# Walking a nanobody across a helical face of a DUF5133 domain

One leucine on a helix of this target drew the nanobody's attention from several directions at once, touched by a binding loop and by the framework behind it. The target was a DUF5133 domain-containing protein from unclassified *Streptomyces*, and the binder was a nanobody of 123 residues. Both the structures and the verdicts on binding were computed; nothing was measured in a laboratory.

Target sequence: MITPPPQTLRALLARYAEACVRMLEADTAARRRVVQDTAYTLCVATGTCDIKDALAEADRLLAEGRSDASVRRPGAGRDQAGQTLVA

Starting nanobody sequence: QVQLQESGGGLVQAGGSLRLSCAASGQTNSILFMGWFRQAPGKEREFVALILNIVFFKYYADSVQGRFTISRDNAETTVYLQMNSLKPEDTAVYYCAATSLRGIPNLIQDDYWGQGTQVTVSS

In silico complex, binder last:
Amino acid sequence: MITPPPQTLRALLARYAEACVRMLEADTAARRRVVQDTAYTLCVATGTCDIKDALAEADRLLAEGRSDASVRRPGAGRDQAGQTLVA
Amino acid sequence: QVQLQESGGGLVQAGGSLRLSCAASGQTNSILFMGWFRQAPGKEREFVALILNIVFFKYYADSVQGRFTISRDNAETTVYLQMNSLKPEDTAVYYCAATSLRGIPNLIQDDYWGQGTQVTVSS
Repeated sequence: MITPPPQTLRALLARYAEACVRMLEADTAARRRVVQDTAYTLCVATGTCDIKDALAEADRLLAEGRSDASVRRPGAGRDQAGQTLVA
Repeated sequence: QVQLQESGGGLVQAGGSLRLSCAASGQTNSILFMGWFRQAPGKEREFVALILNIVFFKYYADSVQGRFTISRDNAETTVYLQMNSLKPEDTAVYYCAATSLRGIPNLIQDDYWGQGTQVTVSS
């Protein structure tokens, strides 16, 4: 899975957050589907199987983008250059 | 199974500040995000601020941008809303909201709301 650029990842997070706000304002089937669709897109972009893992991976990727530690990742992870965990 | 308890509301003069708190209890490790909404008499509930619990991401309504700050206590599942430069139009009941996921593959999303706390801003 190719690691998305940080700007792309932030845009996907914003789309998910907006979907969540709309669903909280009025809980409808259409709004729940948008939440599900944006969550799925985040899962694909982060190479994860559910939204909870997608958010955790997004957080890790964005934090790593602020530092130059290319090999410092707990567990399984991706970065902007397709880096993998050395361990 | 998430319970939300707001506190910190009250009466304040225009230009003043208040800090609202929302303490979450129960199955809090399943919470994806928490936020604040408000409702003035005769108006629909409107979004104020949201914070994603796992990724460091905050989102604000345009009407409060730059005046309100949402934050989270690292040690507890408590969310705060710092309200500065308050205006009479900020008068409302403020509600804490949370969303959690259940099931596999996360098919069920439960929304939870607090009872609300009154904020009154006088001229």

Residues are numbered sequentially along each chain, not by an antibody scheme.

## The starting interface

The leucine was the target's Leu24. The nanobody's Phe33 (CDR1), Phe37 and Trp113 (framework) and Asp111 (CDR3) all rested against it. Beside it, CDR2 covered a greasy strip of the target that included Leu13, Ala14 and Ala17, while CDR1 reached the target's Ile51 and Lys52. At the CDR3 edge, the backbone of Gln109 hydrogen-bonded to the target's Arg32. A bond made by the backbone can survive a change of side chain, so it is worth telling the two kinds apart.

## CDR2 over Leu13 and Ala17, with CDR1 alongside

The first variant combined Leu32→Glu + Phe57→Ile + Thr99→Tyr. Leu32 lay against the target's Ile51 and Lys52, Phe57 covered its Leu13, Ala14 and Ala17, and Thr99 only grazed its Leu24. The variant was inferior by the score, so the starting design remained the best. Glu32 kept its neighbors and added the target's Leu55, and Tyr99 gained Cys20, Met23, Leu24 and Val35, but Ile57 held only Leu13. The smaller Ile probably covered less of the greasy strip, though three swaps made together cannot be told apart.

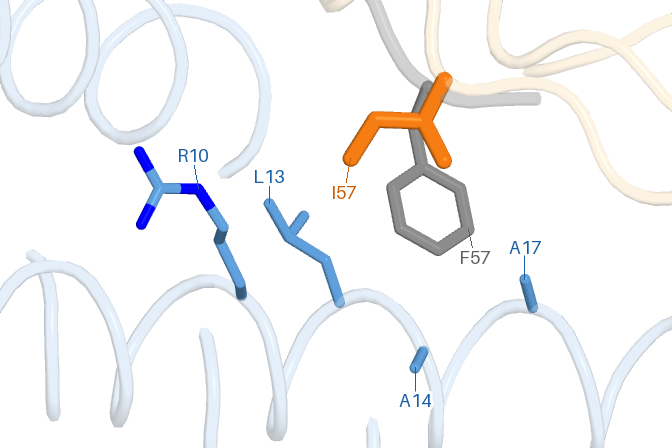
Phe57→Ile beside the target's Arg10, Leu13, Ala14 and Ala17, with the old side chain in gray, the new one in orange and the target's residues in blue. These views use one predicted model apiece and draw its polar contacts as dashes; only those that persist from model to model count as bonds in the text.

The next variant carried Leu52→Gly + Ile54→Arg + Leu101→Lys. In CDR2, Leu52 brushed the target's Leu13, Tyr16 and Leu55, and Ile54 sat on its Leu55 and Ala56; in CDR3, Leu101 sat on its Ile51. Predicted affinity fell sharply, and the starting design stood. Gly52 and Lys101 made no lasting contact, and Arg54 ended up near the target's Lys52. Two positive charges so close would be expected to repel each other, which may have added to the loss of greasy contact.

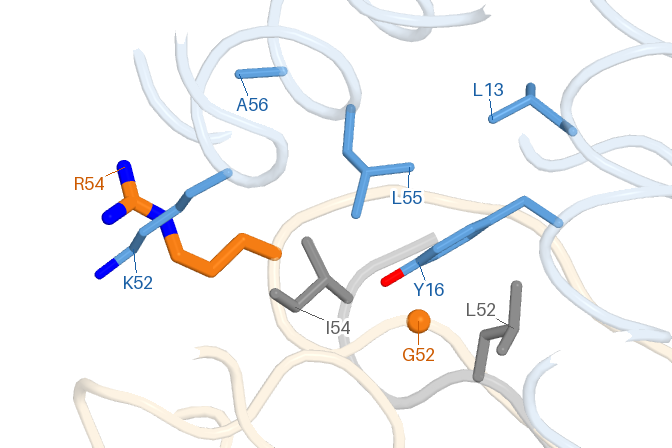
Ile54→Arg and Leu52→Gly beside the target's Leu13, Tyr16, Lys52, Leu55 and Ala56.

Three CDR1 residues changed in the following variant: Ser30→Ile + Leu32→Arg + Phe33→Trp. Ser30 grazed the target's Lys52, Leu32 rested on Ile51 and Lys52, and Phe33 rested on Cys20 and Leu24. The set was predicted to be deleterious and was set aside. Ile30 lost touch with the target, Arg32 kept only Lys52, and Trp33 held the same two residues as Phe33. Arg32 and the target's Lys52 are both positively charged, a plausible part of the problem.

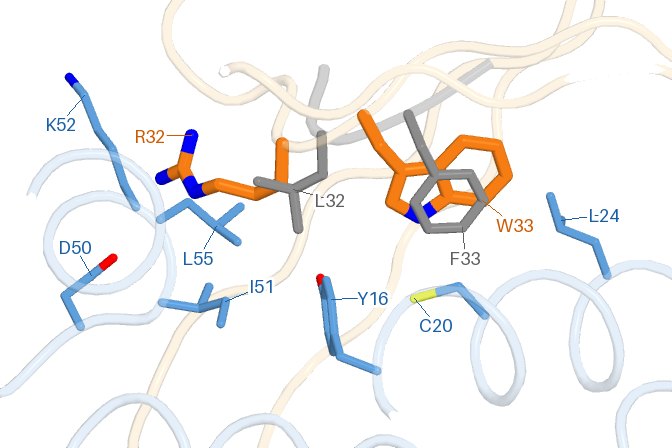
Leu32→Arg and Phe33→Trp beside the target's Tyr16, Cys20, Leu24, Asp50, Ile51, Lys52 and Leu55.

Next came Leu52→Tyr + Val55→Tyr + Asn106→Thr, again on the starting design. Leu52 brushed the target's Leu13, Tyr16 and Leu55; Val55 lay on its Leu13 and Asp59; Asn106, in CDR3, grazed its Asp50 and Ile51. By the score this variant was inferior, although Tyr52 gained a good deal: firm contact with the target's Leu13, Tyr16 and Leu55, and side-chain hydrogen bonds to the backbone of Leu13 and Ala17. Tyr55, however, only grazed Asp59, and Thr106 lost its contacts. The bulkier Tyr55 may have fitted poorly where Val had settled.

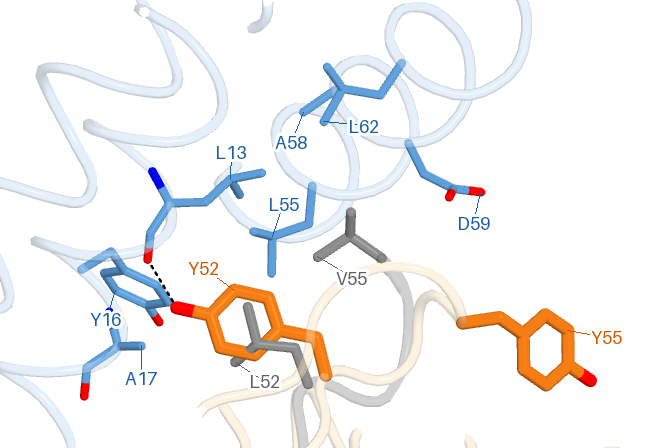
Leu52→Tyr and Val55→Tyr beside the target's Leu13, Tyr16, Ala17, Leu55, Ala58, Asp59 and Leu62.

Another variant paired Phe57→Val with Leu101→Met. Phe57 still covered the target's Leu13, Ala14 and Ala17, and Leu101 its Ile51. The pair was predicted to be deleterious, leaving the starting design in place. Val57 made no steady contact and Met101 merely skimmed Ile51. The nanobody's Tyr59 partly made up for this, with a side-chain hydrogen bond to the backbone of the target's Ala14 and contact with Ala17, but it let go of Val21. Val is probably too small to replace the Phe ring.

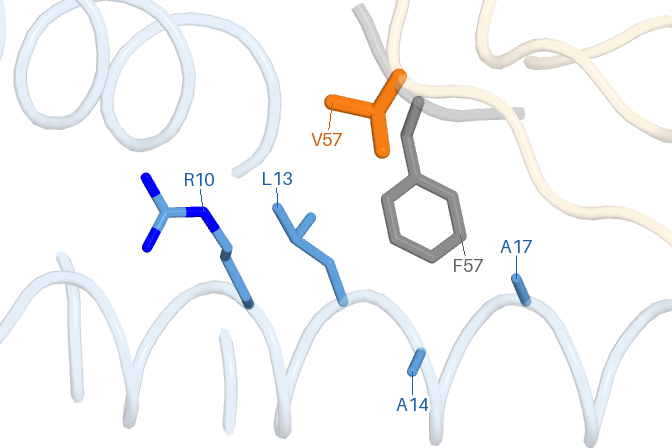
Phe57→Val beside the target's Arg10, Leu13, Ala14 and Ala17.

## The Val21 side of CDR2

Leu50→Tyr + Leu107→Ser came next. Leu50, in CDR2, brushed the target's Ala17 and Val21, and Leu107, in CDR3, had no lasting contact. Predicted affinity fell, and the starting design was kept. Tyr50 did rest on Val21, and Ser107 grazed the target's Gln36, but the nanobody shifted on the target. The larger Tyr may have forced that movement; the listed contacts alone do not explain the loss.

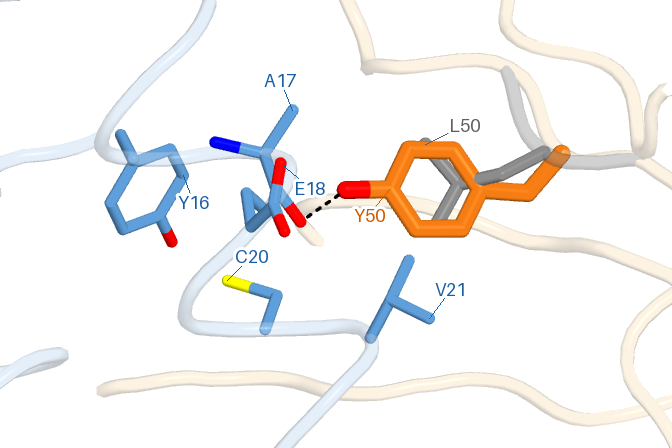
Leu50→Tyr beside the target's Tyr16, Ala17, Glu18, Cys20 and Val21, with the old binder laid onto the new pose.

The next variant held Tyr59→Val + Ala97→Lys + Leu101→Phe. Tyr59 lay against the target's Glu18 and Val21, Ala97 had no steady contact, and Leu101 rested on Ile51. It was far inferior by the score and was dropped. The complex could not be placed reliably, so there are no new contacts to read. Losing the Tyr ring and putting a charge in CDR3 are both possible causes, and neither was isolated.

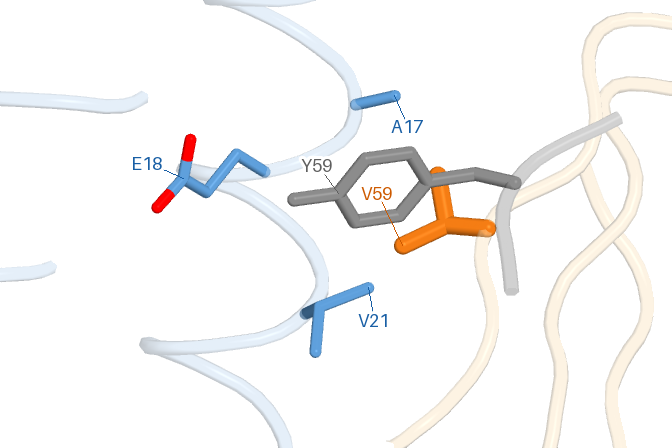
Tyr59→Val beside the target's Ala17, Glu18 and Val21.

## CDR1 facing Tyr16, Ile51 and Lys52

Two swaps already seen in other company then came together on the starting design: Leu32→Arg + Leu50→Tyr. Leu32 touched the target's Ile51 and Lys52, and Leu50 brushed its Ala17 and Val21. The pair was predicted to be strongly deleterious. Here too the modelled placement was unreliable, so the contacts offer no explanation, though a positive residue facing the target's Lys52 remained a reasonable suspect.

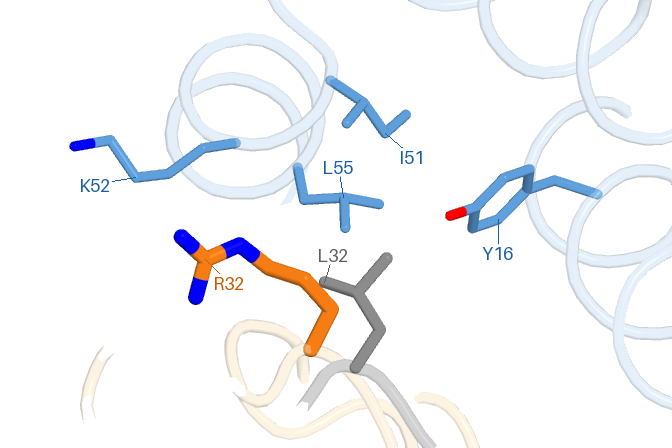
Leu32→Arg beside the target's Tyr16, Ile51, Lys52 and Leu55.

Leu32→Phe + Gln109→Asn followed. Leu32 had the same two partners, and Gln109 gave its backbone hydrogen bond to the target's Arg32. The variant was inferior by the score, and the starting design held its place. Phe32 turned to the target's Tyr16 and Leu55, while Asn109 grazed Met23 and lost the bond to Arg32. That lost polar contact may have mattered, but Phe32 changed at the same time.

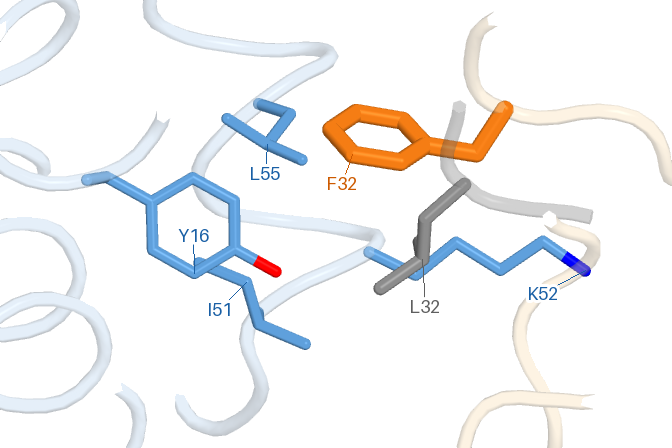
Leu32→Phe beside the target's Tyr16, Ile51, Lys52 and Leu55.

The next variant joined Asn29→Gly + Leu32→Pro + Phe57→Leu. The backbone of Asn29, in CDR1, hydrogen-bonded to the target's Lys52; Leu32 rested on Ile51 and Lys52; Phe57 covered Leu13, Ala14 and Ala17. Predicted affinity dropped steeply, so nothing was carried forward. The nanobody docked differently: Gly29 and Pro32 had no lasting contact, and Leu57 kept only Ala14. Leu is smaller than Phe and lacks its flat ring, which may be part of the cost.

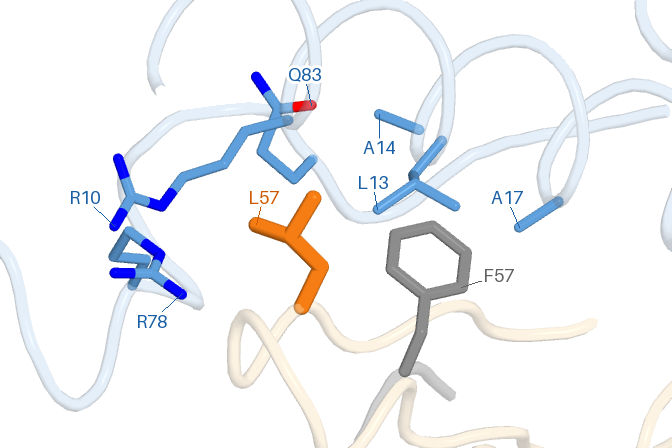
Phe57→Leu beside the target's Arg10, Leu13, Ala14, Ala17, Arg78 and Gln83.

## The CDR3 edge near Arg32 and Gln36

Lys58→Thr + Ile108→Glu altered two residues, one in CDR2 and one in CDR3, that had no steady contact with the target. The pair was predicted to be beneficial and became the best design so far. Neither new side chain touched the target either. Val55 gained the target's Leu55 and Tyr59 gained Ala17, while Leu32 lost Lys52 and Phe57 lost Ala17. Such mixed changes do not explain the gain.

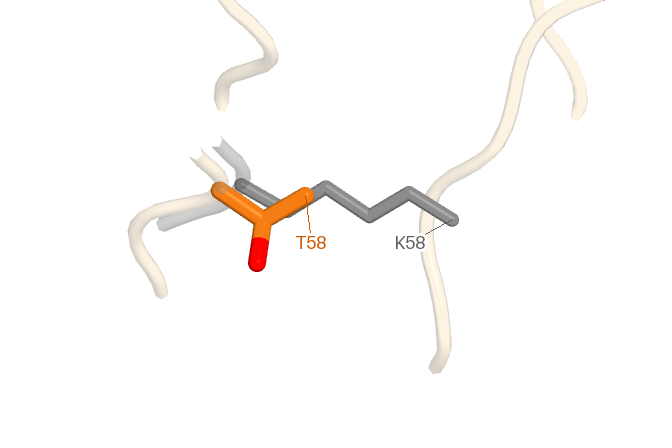
Lys58→Thr, with no target residue close enough to be drawn.

On that new background came Phe57→Glu + Gln109→Pro. Phe57 now lay on the target's Arg10, Leu13 and Ala14, and Gln109 grazed its Tyr16 and Val35. The pair was inferior by the score, and the design with Thr58 and Glu108 stayed best. Pro109 looked well placed, touching the target's Met23, Val35 and Gln36, with a backbone hydrogen bond to Arg32. Glu57 only skimmed Arg10, Leu13, Leu62 and Gln80. A charged side chain on a greasy surface is the likelier culprit, though the pair does not prove it.

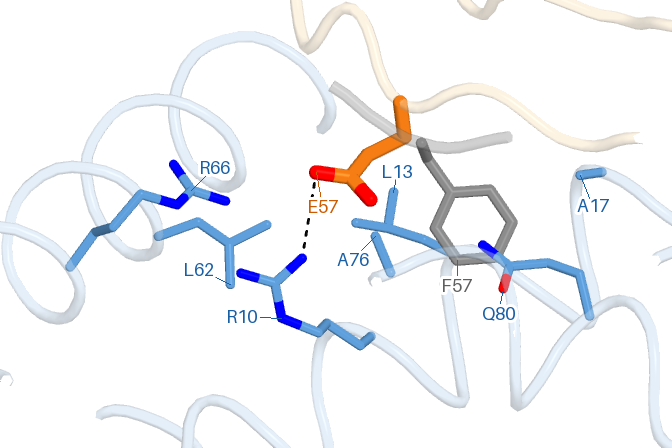
Phe57→Glu beside the target's Arg10, Leu13, Ala17, Leu62, Arg66, Ala76 and Gln80.

Leu32→Ser + Leu107→Gly + Asp111→Ser was tried next. Leu32 rested on the target's Ile51, Leu107 had no steady contact, and Asp111 lay on Leu24. Predicted affinity rose, and all three swaps were carried forward. Ser32 hydrogen-bonded to the target's Tyr16 and still touched Ile51; the backbone of Gly107 hydrogen-bonded to Gln36; Ser111 only grazed Met23 and Leu24. Phe33 also gained Ala17 and Val21, while Tyr59 lost its contacts there. A small polar residue beside Tyr16 may have helped, but the credit is shared.

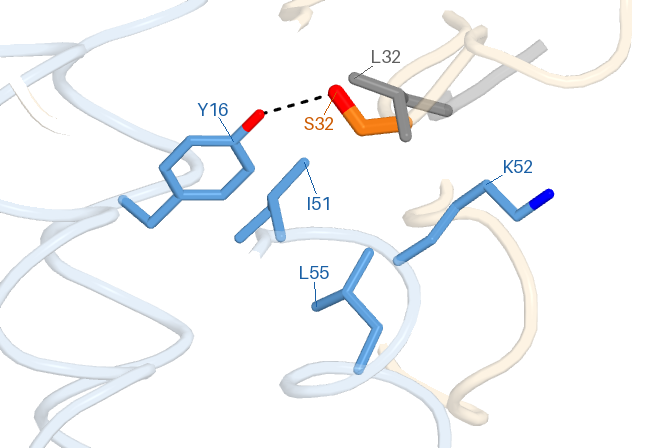
Leu32→Ser beside the target's Tyr16, Ile51, Lys52 and Leu55.

## Around Leu24 and the outer CDR3 loop

Phe33→Trp returned, now with Asn106→Leu. Phe33 touched the target's Ala17, Cys20, Val21 and Leu24, and Asn106 grazed Gln36. The pair was far inferior by the score and was discarded. Leu106 settled on Gln36, but Trp33 kept only Cys20 and Leu24, and the nanobody's Leu52 lost Tyr16 and Ala17. The larger Trp ring may have fitted less snugly than Phe.

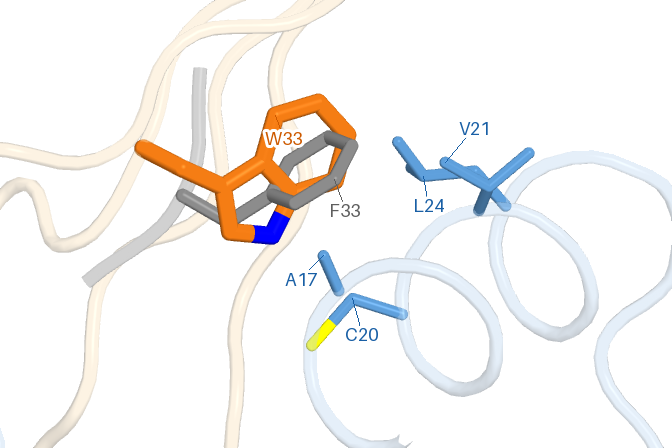
Phe33→Trp beside the target's Ala17, Cys20, Val21 and Leu24.

Then came Ser32→Gly + Thr58→Leu + Ile104→Leu. Ser32 held its hydrogen bond to the target's Tyr16, Thr58 grazed Ala81, and Ile104, in CDR3, lay on Ala39 and Tyr40. This variant was predicted to be deleterious. Leu104 gained much, reaching the target's Tyr16, Val35, Gln36, Ala39 and Ile51, and Leu58 skimmed Gln83, Thr84 and Leu85. But Gly32, with no side chain to offer, lost Tyr16, and Phe33 lost Ala17 and Val21. New contacts in one loop evidently did not guarantee a better score.

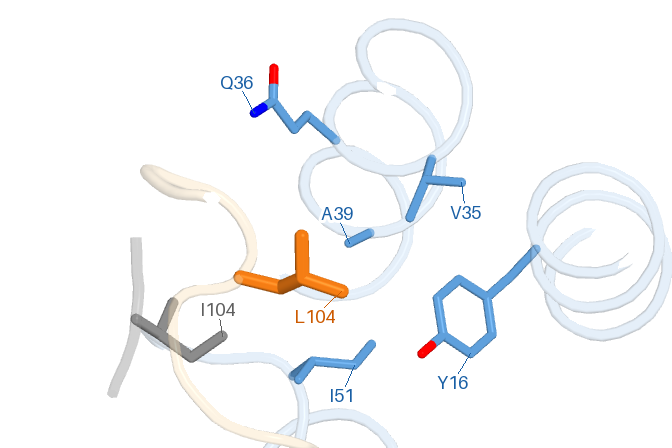
Ile104→Leu beside the target's Tyr16, Val35, Gln36, Ala39 and Ile51, with the old binder laid onto the new pose.

Leu50→Met + Gln109→Pro was applied to the design carrying Ser32, Gly107 and Ser111. Leu50 rested on the target's Ala17. Gln109 touched Arg32, Val35 and Gln36 and hydrogen-bonded to Arg32 through both its backbone and its side chain. The pair was superior by the score and became the new best. Met50 kept Ala17; Pro109 kept the backbone bond and added Met23. Nonpolar Pro probably suited Met23 and Val35, though Met50 may share the credit.

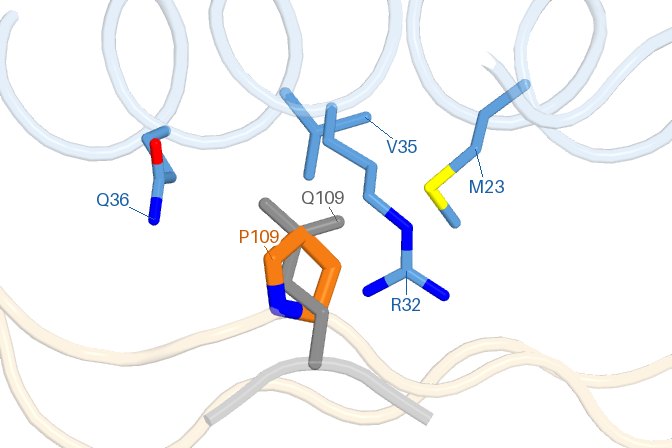
Gln109→Pro beside the target's Met23, Arg32, Val35 and Gln36.

## The complex as a whole

That design, with Ser32, Met50, Thr58, Gly107, Glu108, Pro109 and Ser111, was the overall best, and its predicted affinity was far above that of the start.

Final nanobody sequence: QVQLQESGGGLVQAGGSLRLSCAASGQTNSISFMGWFRQAPGKEREFVAMILNIVFFTYYADSVQGRFTISRDNAETTVYLQMNSLKPEDTAVYYCAATSLRGIPNGEPDSYWGQGTQVTVSS

Its modelled interface was confident. Glu108, which had touched nothing when it was introduced, now formed a salt bridge with the target's Arg32.

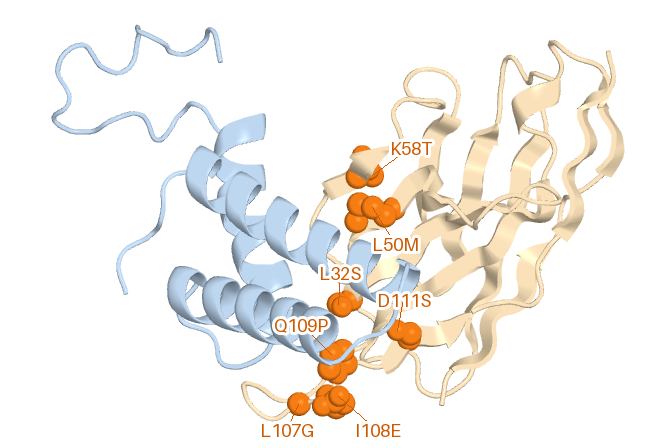
The whole final complex, with the target in pale blue, the binder in pale orange and the side chains that differ from the start as orange spheres.

## What this target wants from a binder

The predictions favor a greasy core with polar contacts at its edges. Nearly every swap was tested in company, so these lessons are leanings, not proofs.

At nanobody position 57, they favor Phe over the target's Leu13, Ala14 and Ala17: Ile, Val, Leu and Glu all came in losing variants. At position 33, Phe looked better than Trp against Ala17, Cys20, Val21 and Leu24. Position 50 seemed to suit a flexible, nonpolar side chain such as Met near Ala17, while both variants with Tyr lost.

Position 32, facing the target's Tyr16, appeared to want something small and polar. Ser was in a winning set; Glu, Arg, Phe, Pro and Gly were all in losing ones. Positive charge near the target's Lys52, at position 32 or 54, is best avoided.

Along CDR3, the predictions favor Gly107, Glu108 and Pro109 facing the target's Gln36 and Arg32, with a negative charge to pair with that arginine. Pro109 also appeared in a losing variant, but beside Glu57. Finally, more contacts did not always mean a better prediction: Tyr52 and Leu104 both gained them in variants that lost.